Side-chain changes in a minibinder against Cas2

The starting design was an 82-residue helical minibinder modelled against a putative CRISPR-associated protein Cas2 from Rhodospirillales. Its second helix lay across the target's strands, its third helix covered a neighbouring patch, and its first helix made light contact near the target's C-terminal end. Every structure here was predicted, and every outcome reflects a computed assessment of the interface rather than a measurement.

Target sequence: MIVICLSDTADRFHGFLRSVMLNVHPGVYVSMDLDKGSRERIWDILTRWWEAEPRGMVLMIHRDTRKSMDLDLRSLGAPKRTIVDYDDHYALRRKATE

Starting binder: HKKLTPEERRRREELEEIRRKAYEQLKEKNPDIDEKELENFIEFLIYVMAQVMIKFPEITYESMLSILRKVVEEYSKWRKSQ

On the binder's second helix, Phe44, Tyr47 and Val48 met a largely hydrophobic surface that included target Met1, Val3, Ile61 and Leu71. Binder Phe56, in the following loop, rested on target Cys5, Gly27 and Val28. Each step below was made on the best design so far, the incumbent, and compared with it.

Step 1 combined Ile67Tyr and Trp78His, and the variant was dropped, with worse predicted binding. Both positions lay on the binder's third helix, where Ile67 had packed against target Val24 and His25, and Trp78 against target Met32. The variant could not be placed reliably on the target, so its contacts were unknown and neither mutation could be singled out.

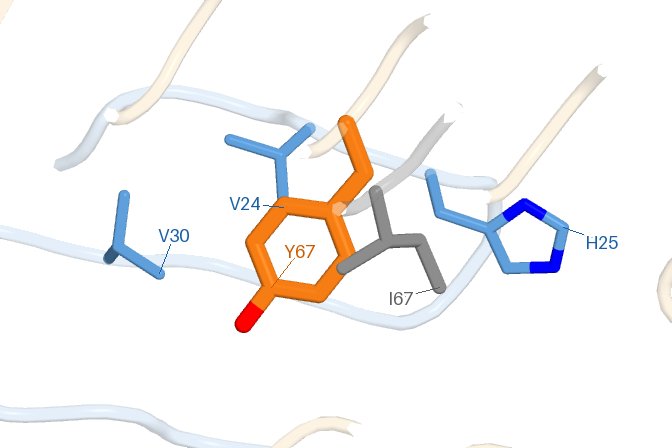
Ile67Tyr beside target Val24, His25 and Val30, with the old side chain in gray, the new one in orange and target residues in blue. These views use one predicted model apiece and draw its polar contacts as dashes; the description keeps to bonds found in a majority of the models.

Under Glu74Lys, step 2, predicted binding was worse. The glutamate, on the third helix, had leaned on target Leu22, whereas the lysine only grazed target Met32. Elsewhere, binder Glu8 lost target Val84 and binder Phe44 lost target His62, although binder Phe56 picked up target Pro26. The charge was reversed, but no salt bridge had been seen here, so lost packing seemed the more direct explanation.

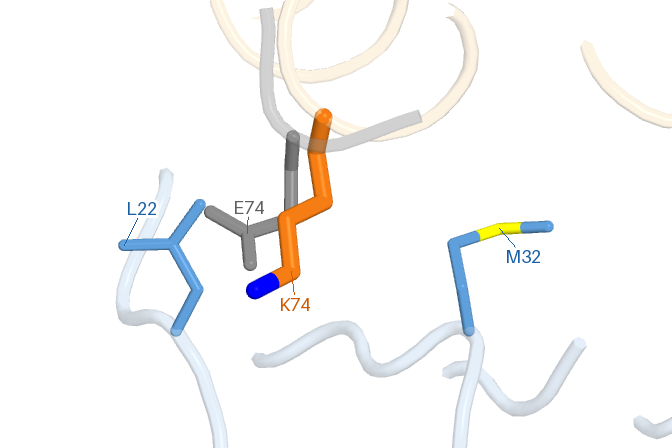
Glu74Lys with target Leu22 and Met32.

The binder bearing Ile67His, step 3, was predicted to stick to the target far worse than the incumbent. Isoleucine had offered a compact, nonpolar surface to target Val24 and His25. No dependable binding arrangement emerged for the histidine, but a flat, more polar ring was plausibly a poor substitute for that surface.

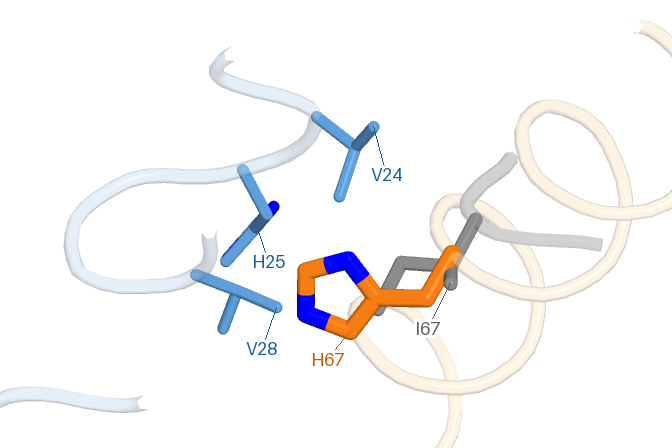
Ile67His with target Val24, His25 and Val28.

Step 4 paired Phe44Met with Phe56Trp, a variant set aside because it bound worse in the model. Binder Phe44 had spread across target Met1, Ile61, His62, Arg63 and Leu71, while binder Phe56 had sat by target Gly27. Methionine gave up a rigid ring and tryptophan needed more room. Either could have mattered, and the modelled complex was too uncertain to say which.

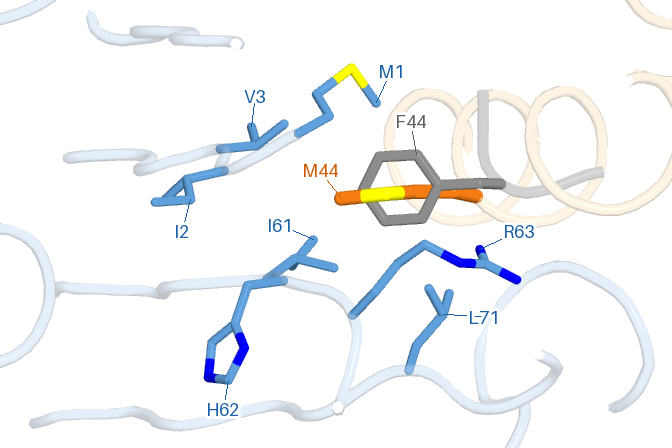
Phe44Met among target residues including Met1, Ile61, His62, Arg63 and Leu71.

With Ala50Met and Tyr75Leu in step 5, computed binding was far worse. The small Ala50, on the binder's second helix, had touched target Tyr90, and Tyr75, on the third, had touched target Met32. Crowding at the former site or reduced coverage at the latter were reasonable guesses, but there was no trustworthy pose to check them against.

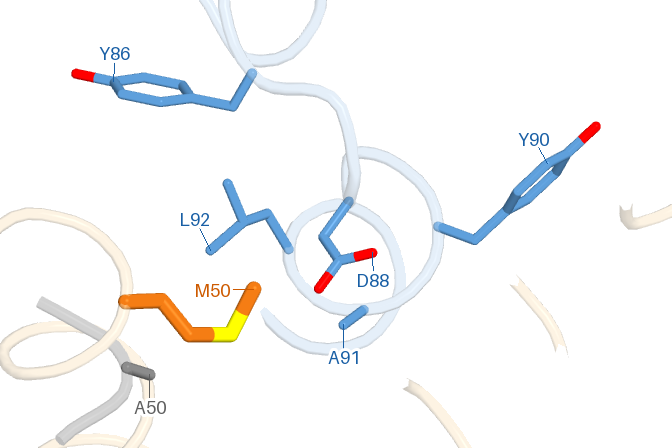
Ala50Met near target Tyr86, Asp88, Tyr90 and Leu92.

In step 6, the binder carrying Gln51Arg and Phe56Tyr was expected to hold the target far more weakly than the incumbent. Gln51, on the binder's second helix, had lain against target Ile61, and the loop's Phe56 against target Cys5, Gly27 and Val28. The mutations added a charge and a hydroxyl beside mostly nonpolar surfaces, where burying either could be costly. That remained an inference, since the variant's position on the target was unresolved.

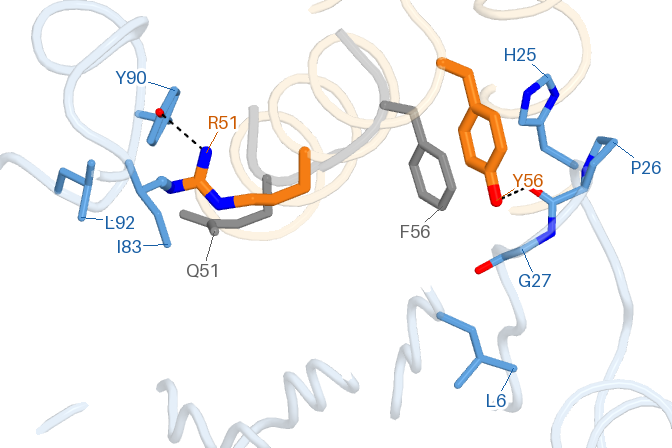
Phe56Tyr and Gln51Arg with target residues including Leu6, His25, Gly27, Ile83 and Tyr90.

The Trp78Leu variant of step 7 was a drop, predicted to bind worse. Leucine still reached target Met32, as tryptophan had, but binder Tyr75 lost its own contact with that methionine. Binder Val71 also came off target Met1, and binder Glu8 off target Val84. The broad indole ring may have helped seat the third helix in a way that a smaller hydrophobic group could not.

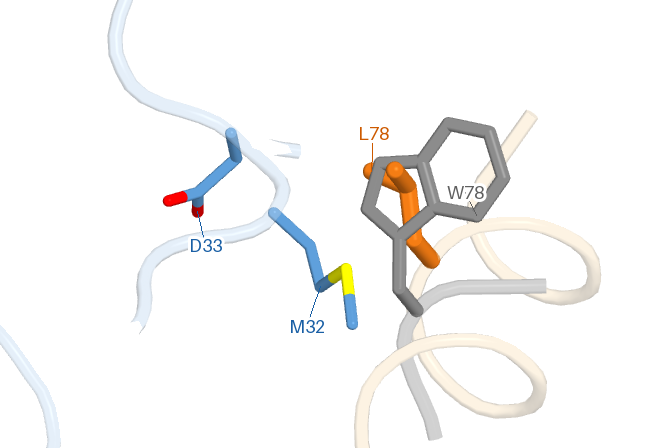
Trp78Leu with target Met32 and Asp33.

Under Phe44Val, step 8, modelled binding weakened. Valine kept target Met1 and Leu71 but no longer reached target Ile61, His62 or Arg63. Binder Phe41 gained target Met32, while binder Val71 and Glu8 lost their partners. Both side chains were hydrophobic, which suggested that this site depended on the size and shape of the phenyl ring.

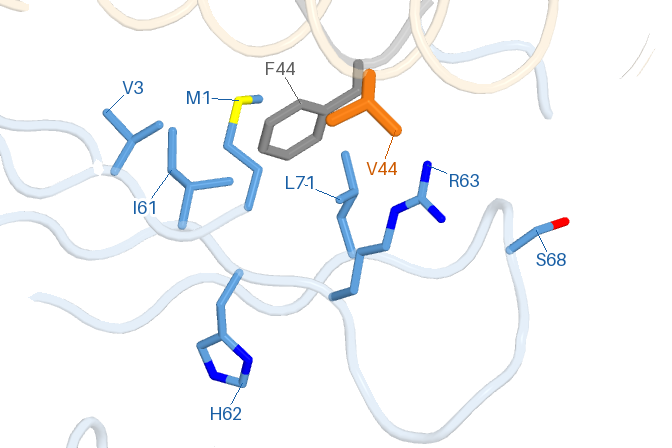
Phe44Val among target Met1, Ile61, His62, Arg63 and Leu71.

The binder with both Phe44Val and Gln51Ser, step 9, stuck less well than the incumbent in the prediction. Both mutations shortened second-helix side chains that had packed against target Ile61, probably leaving it less covered, though the new contacts could not be established. The valine had already been unfavorable alone, so this said little about the serine.

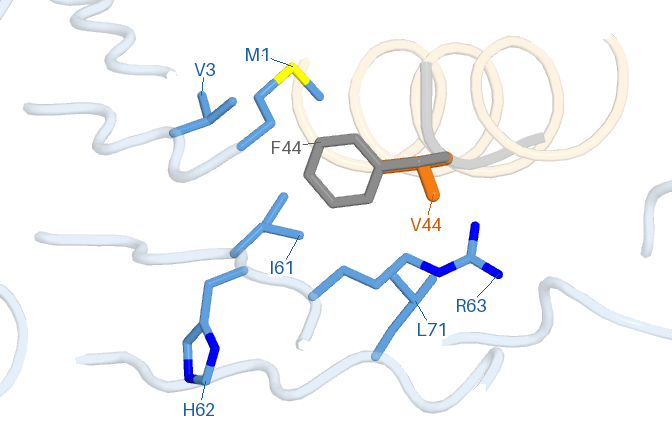
Phe44Val with target Met1, Val3, Ile61, His62, Arg63 and Leu71.

Step 10 brought Pro57Trp together with Ile67Tyr, and the variant was discarded for weaker predicted binding. Binder Pro57, in the loop, had only brushed target Arg81, but proline also restrains the backbone and may have helped shape that loop. Replacing binder Ile67 may again have spoiled the fit against target Val24 and His25. Without a credible placement, neither idea could be confirmed.

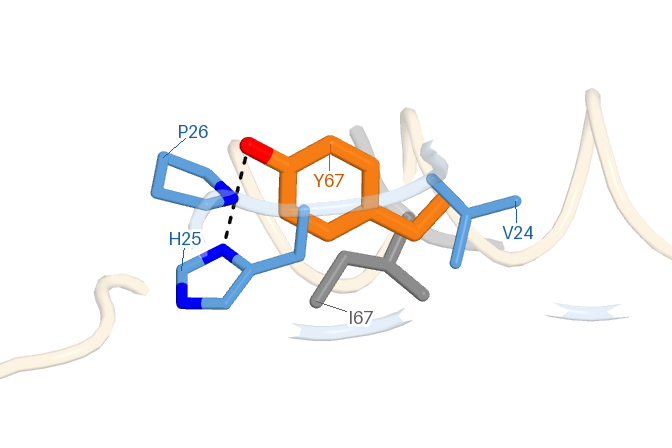
Ile67Tyr with target Val24, His25 and Pro26.

With Lys70Phe and Glu74Val in step 11, binding was computed to be worse. These charged third-helix residues had packed against target Val24 and Leu22 respectively, a reminder that lysine and glutamate have useful hydrocarbon stems. Making both hydrophobic did not help, and the geometry was too doubtful to show why.

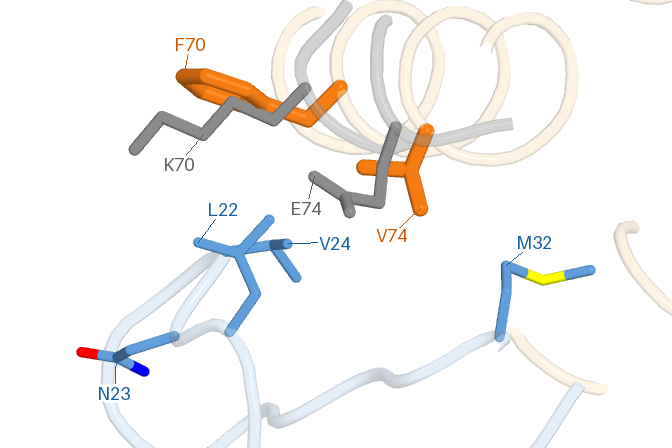
Lys70Phe and Glu74Val with target Leu22, Asn23, Val24 and Met32.

The binder bearing Glu74Phe and Trp78Tyr, step 12, was predicted to grip the target far worse than the incumbent. The original residues, a helical turn apart, had rested on target Leu22 and Met32. The new rings may have fitted that patch poorly, but the model did not settle on a complex, and their separate effects were unknown.

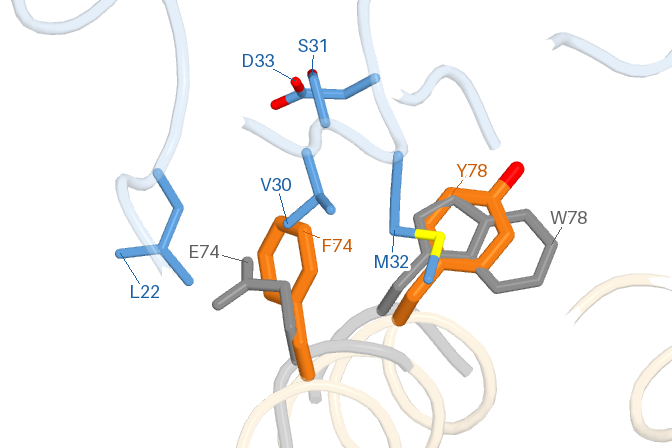
Glu74Phe and Trp78Tyr with target Leu22, Val30, Ser31, Met32 and Asp33.

The Val71Leu variant of step 13 was a keeper, predicted to bind the target far better. On the third helix, valine had touched only target Met1, while leucine reached both Met1 and Val30. Its extra carbon probably filled a hydrophobic gap, and leucine also generally suits a helix better than valine does.

The changes spread beyond that site. Binder Glu37 formed a salt bridge with target Arg63, binder Lys70 hydrogen-bonded to the backbone of target Val24, and binder Trp78 met target Thr65. Binder Glu8 and Tyr75 let go of target Val84 and Met32, respectively. This variant became the incumbent, and Leu71 was carried forward.

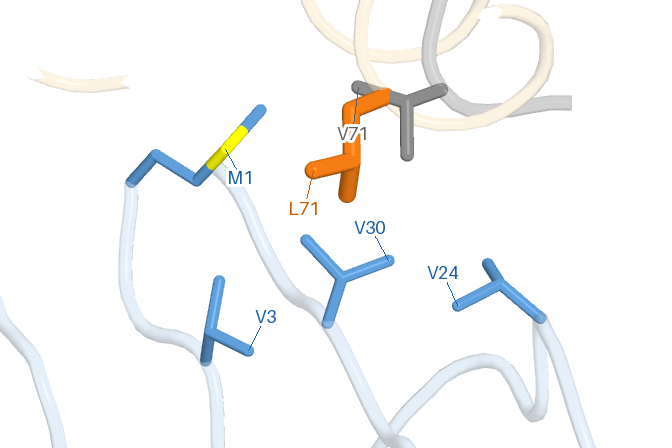
Val71Leu with target Met1, Val3, Val24 and Val30.

Under Met53Lys and Ile54Gln, step 14, predicted binding was far worse than for the new incumbent. Neither methionine nor lysine at binder position 53 made a stable target contact. Its second-helix neighbour Ile54 had packed against target Ile83 and Tyr86, whereas glutamine only skimmed target Arg81. The binder shifted, its Phe56 losing target Leu6 and Ser7 and its Pro57 losing target Arg81. Binder Tyr47 gained target Ile83, but binder Lys55 ended up near the similarly positive Arg81. Lost hydrophobic packing and charge repulsion were likely contributors, though the mutations were not tested separately.

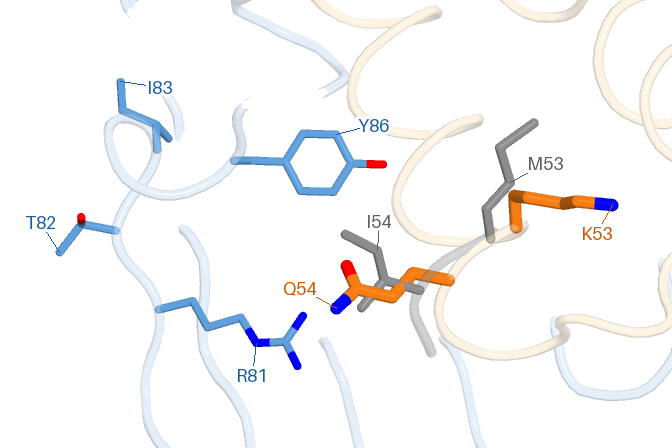
Ile54Gln and Met53Lys with target Arg81, Thr82, Ile83 and Tyr86.

The binder carrying Tyr47Leu, step 15, was expected to stick about as well as the incumbent, which stayed in place. Leucine at this second-helix position kept target Ile61 and Tyr90 but gave up target Leu71, and binder Phe56 lost target Leu6 and Ser7. An aliphatic side chain apparently supplied enough of the packing here.

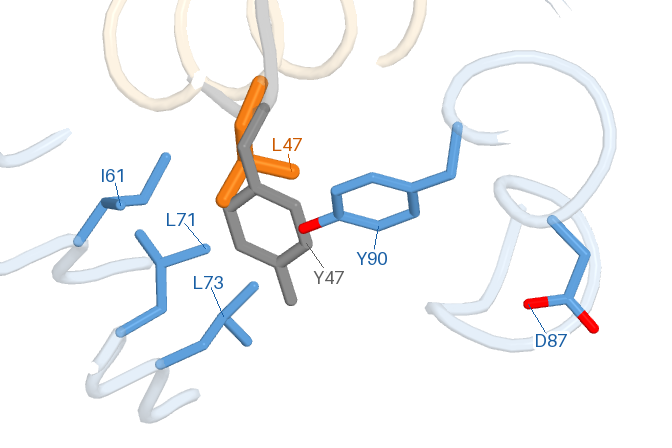
Tyr47Leu with target Ile61, Leu71, Leu73, Asp87 and Tyr90.

Step 16 combined Ile46Val and Lys55Leu, and the variant was kept for better predicted binding. Both lay on the second helix. Binder Ile46 had no consistent partner in the incumbent, and valine only just reached target Tyr90. Binder Lys55 had lain along target Met57, Leu59 and Pro79, whereas leucine packed against target Cys5, Ser7 and Met57. A neutral side chain may have suited this mostly nonpolar patch, but the gain belonged to the pair. Both mutations joined Val71Leu in the incumbent.

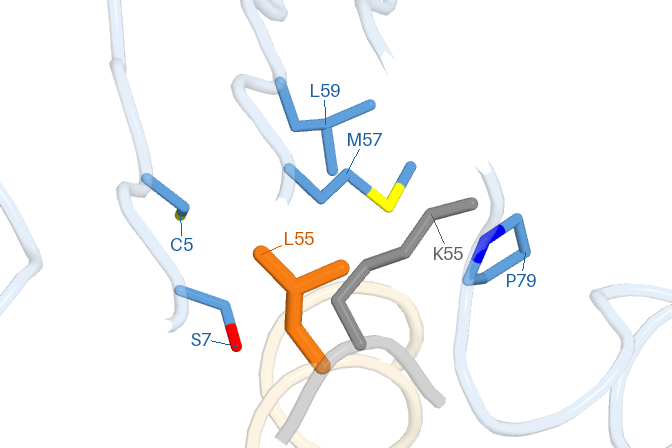
Lys55Leu with target Cys5, Ser7, Met57, Leu59 and Pro79.

Under Thr60Ser, step 17, predicted binding was essentially unaffected, and the incumbent was retained. Neither side chain at this binder loop position engaged the target consistently, which fitted a neutral result for so conservative a change. Binder Arg11 lost target Tyr86 and binder Phe56 lost target Cys5, at no evident cost.

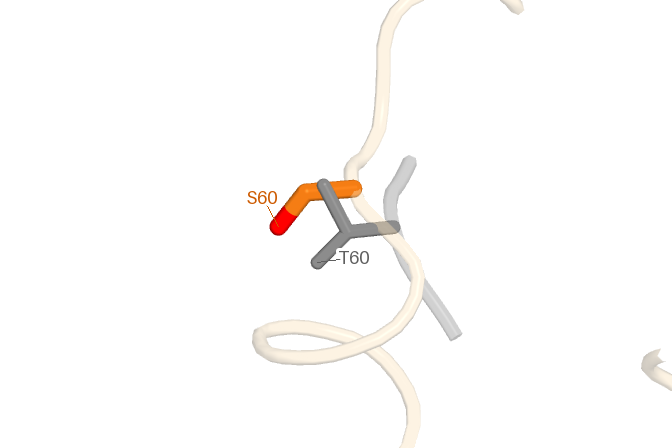
Thr60Ser, with no target residue close enough to be drawn.

The best design overall was the one from step 16, carrying Ile46Val, Lys55Leu and Val71Leu. It was predicted to bind far better than the start, with a confidently modelled interface.

Final binder: HKKLTPEERRRREELEEIRRKAYEQLKEKNPDIDEKELENFIEFLVYVMAQVMILFPEITYESMLSILRKLVEEYSKWRKSQ

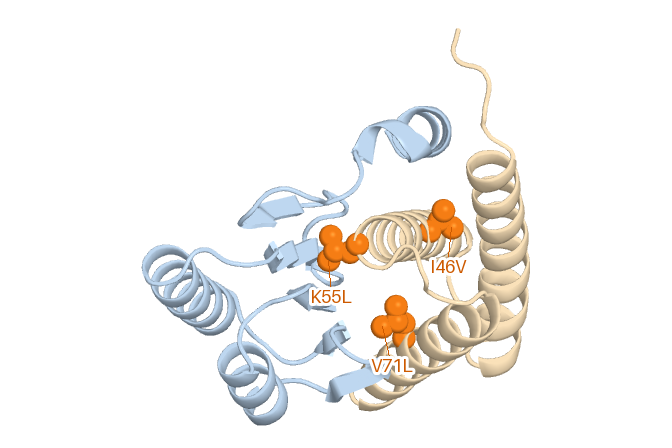
The whole final complex, with the target in pale blue, the binder in pale orange and side chains that differ from the start as orange spheres.

For this target, the predictions favored hydrophobic side chains sized to fit the face of its strands. The clearest preference was for leucine at binder position 71, long enough to span target Met1 and Val30. Single mutations also supported keeping the binder's Phe44 ring over target Ile61 through Arg63, its nonpolar Ile67 against target His25, its large Trp78 on target Met32 and its Glu74 by target Leu22. Paired mutations gave less direct support for binder Ile54 against target Ile83 and Tyr86, binder Phe56 by target Gly27 and Val28, and binder Leu55, accompanied by Val46, near target Cys5 and Met57. Binder position 47 tolerated leucine, and position 60 tolerated serine.

The predictions argued against shrinking binder positions 44 or 78, placing histidine at 67 or lysine at 74, and, more tentatively, adding charge or polarity around positions 51 to 56. Several variants with added bulk or hydrophobicity also fared worse, so what the predictions favored was a modest, well-placed increase in nonpolar contact that left the aromatic anchors at 44, 56 and 78 intact.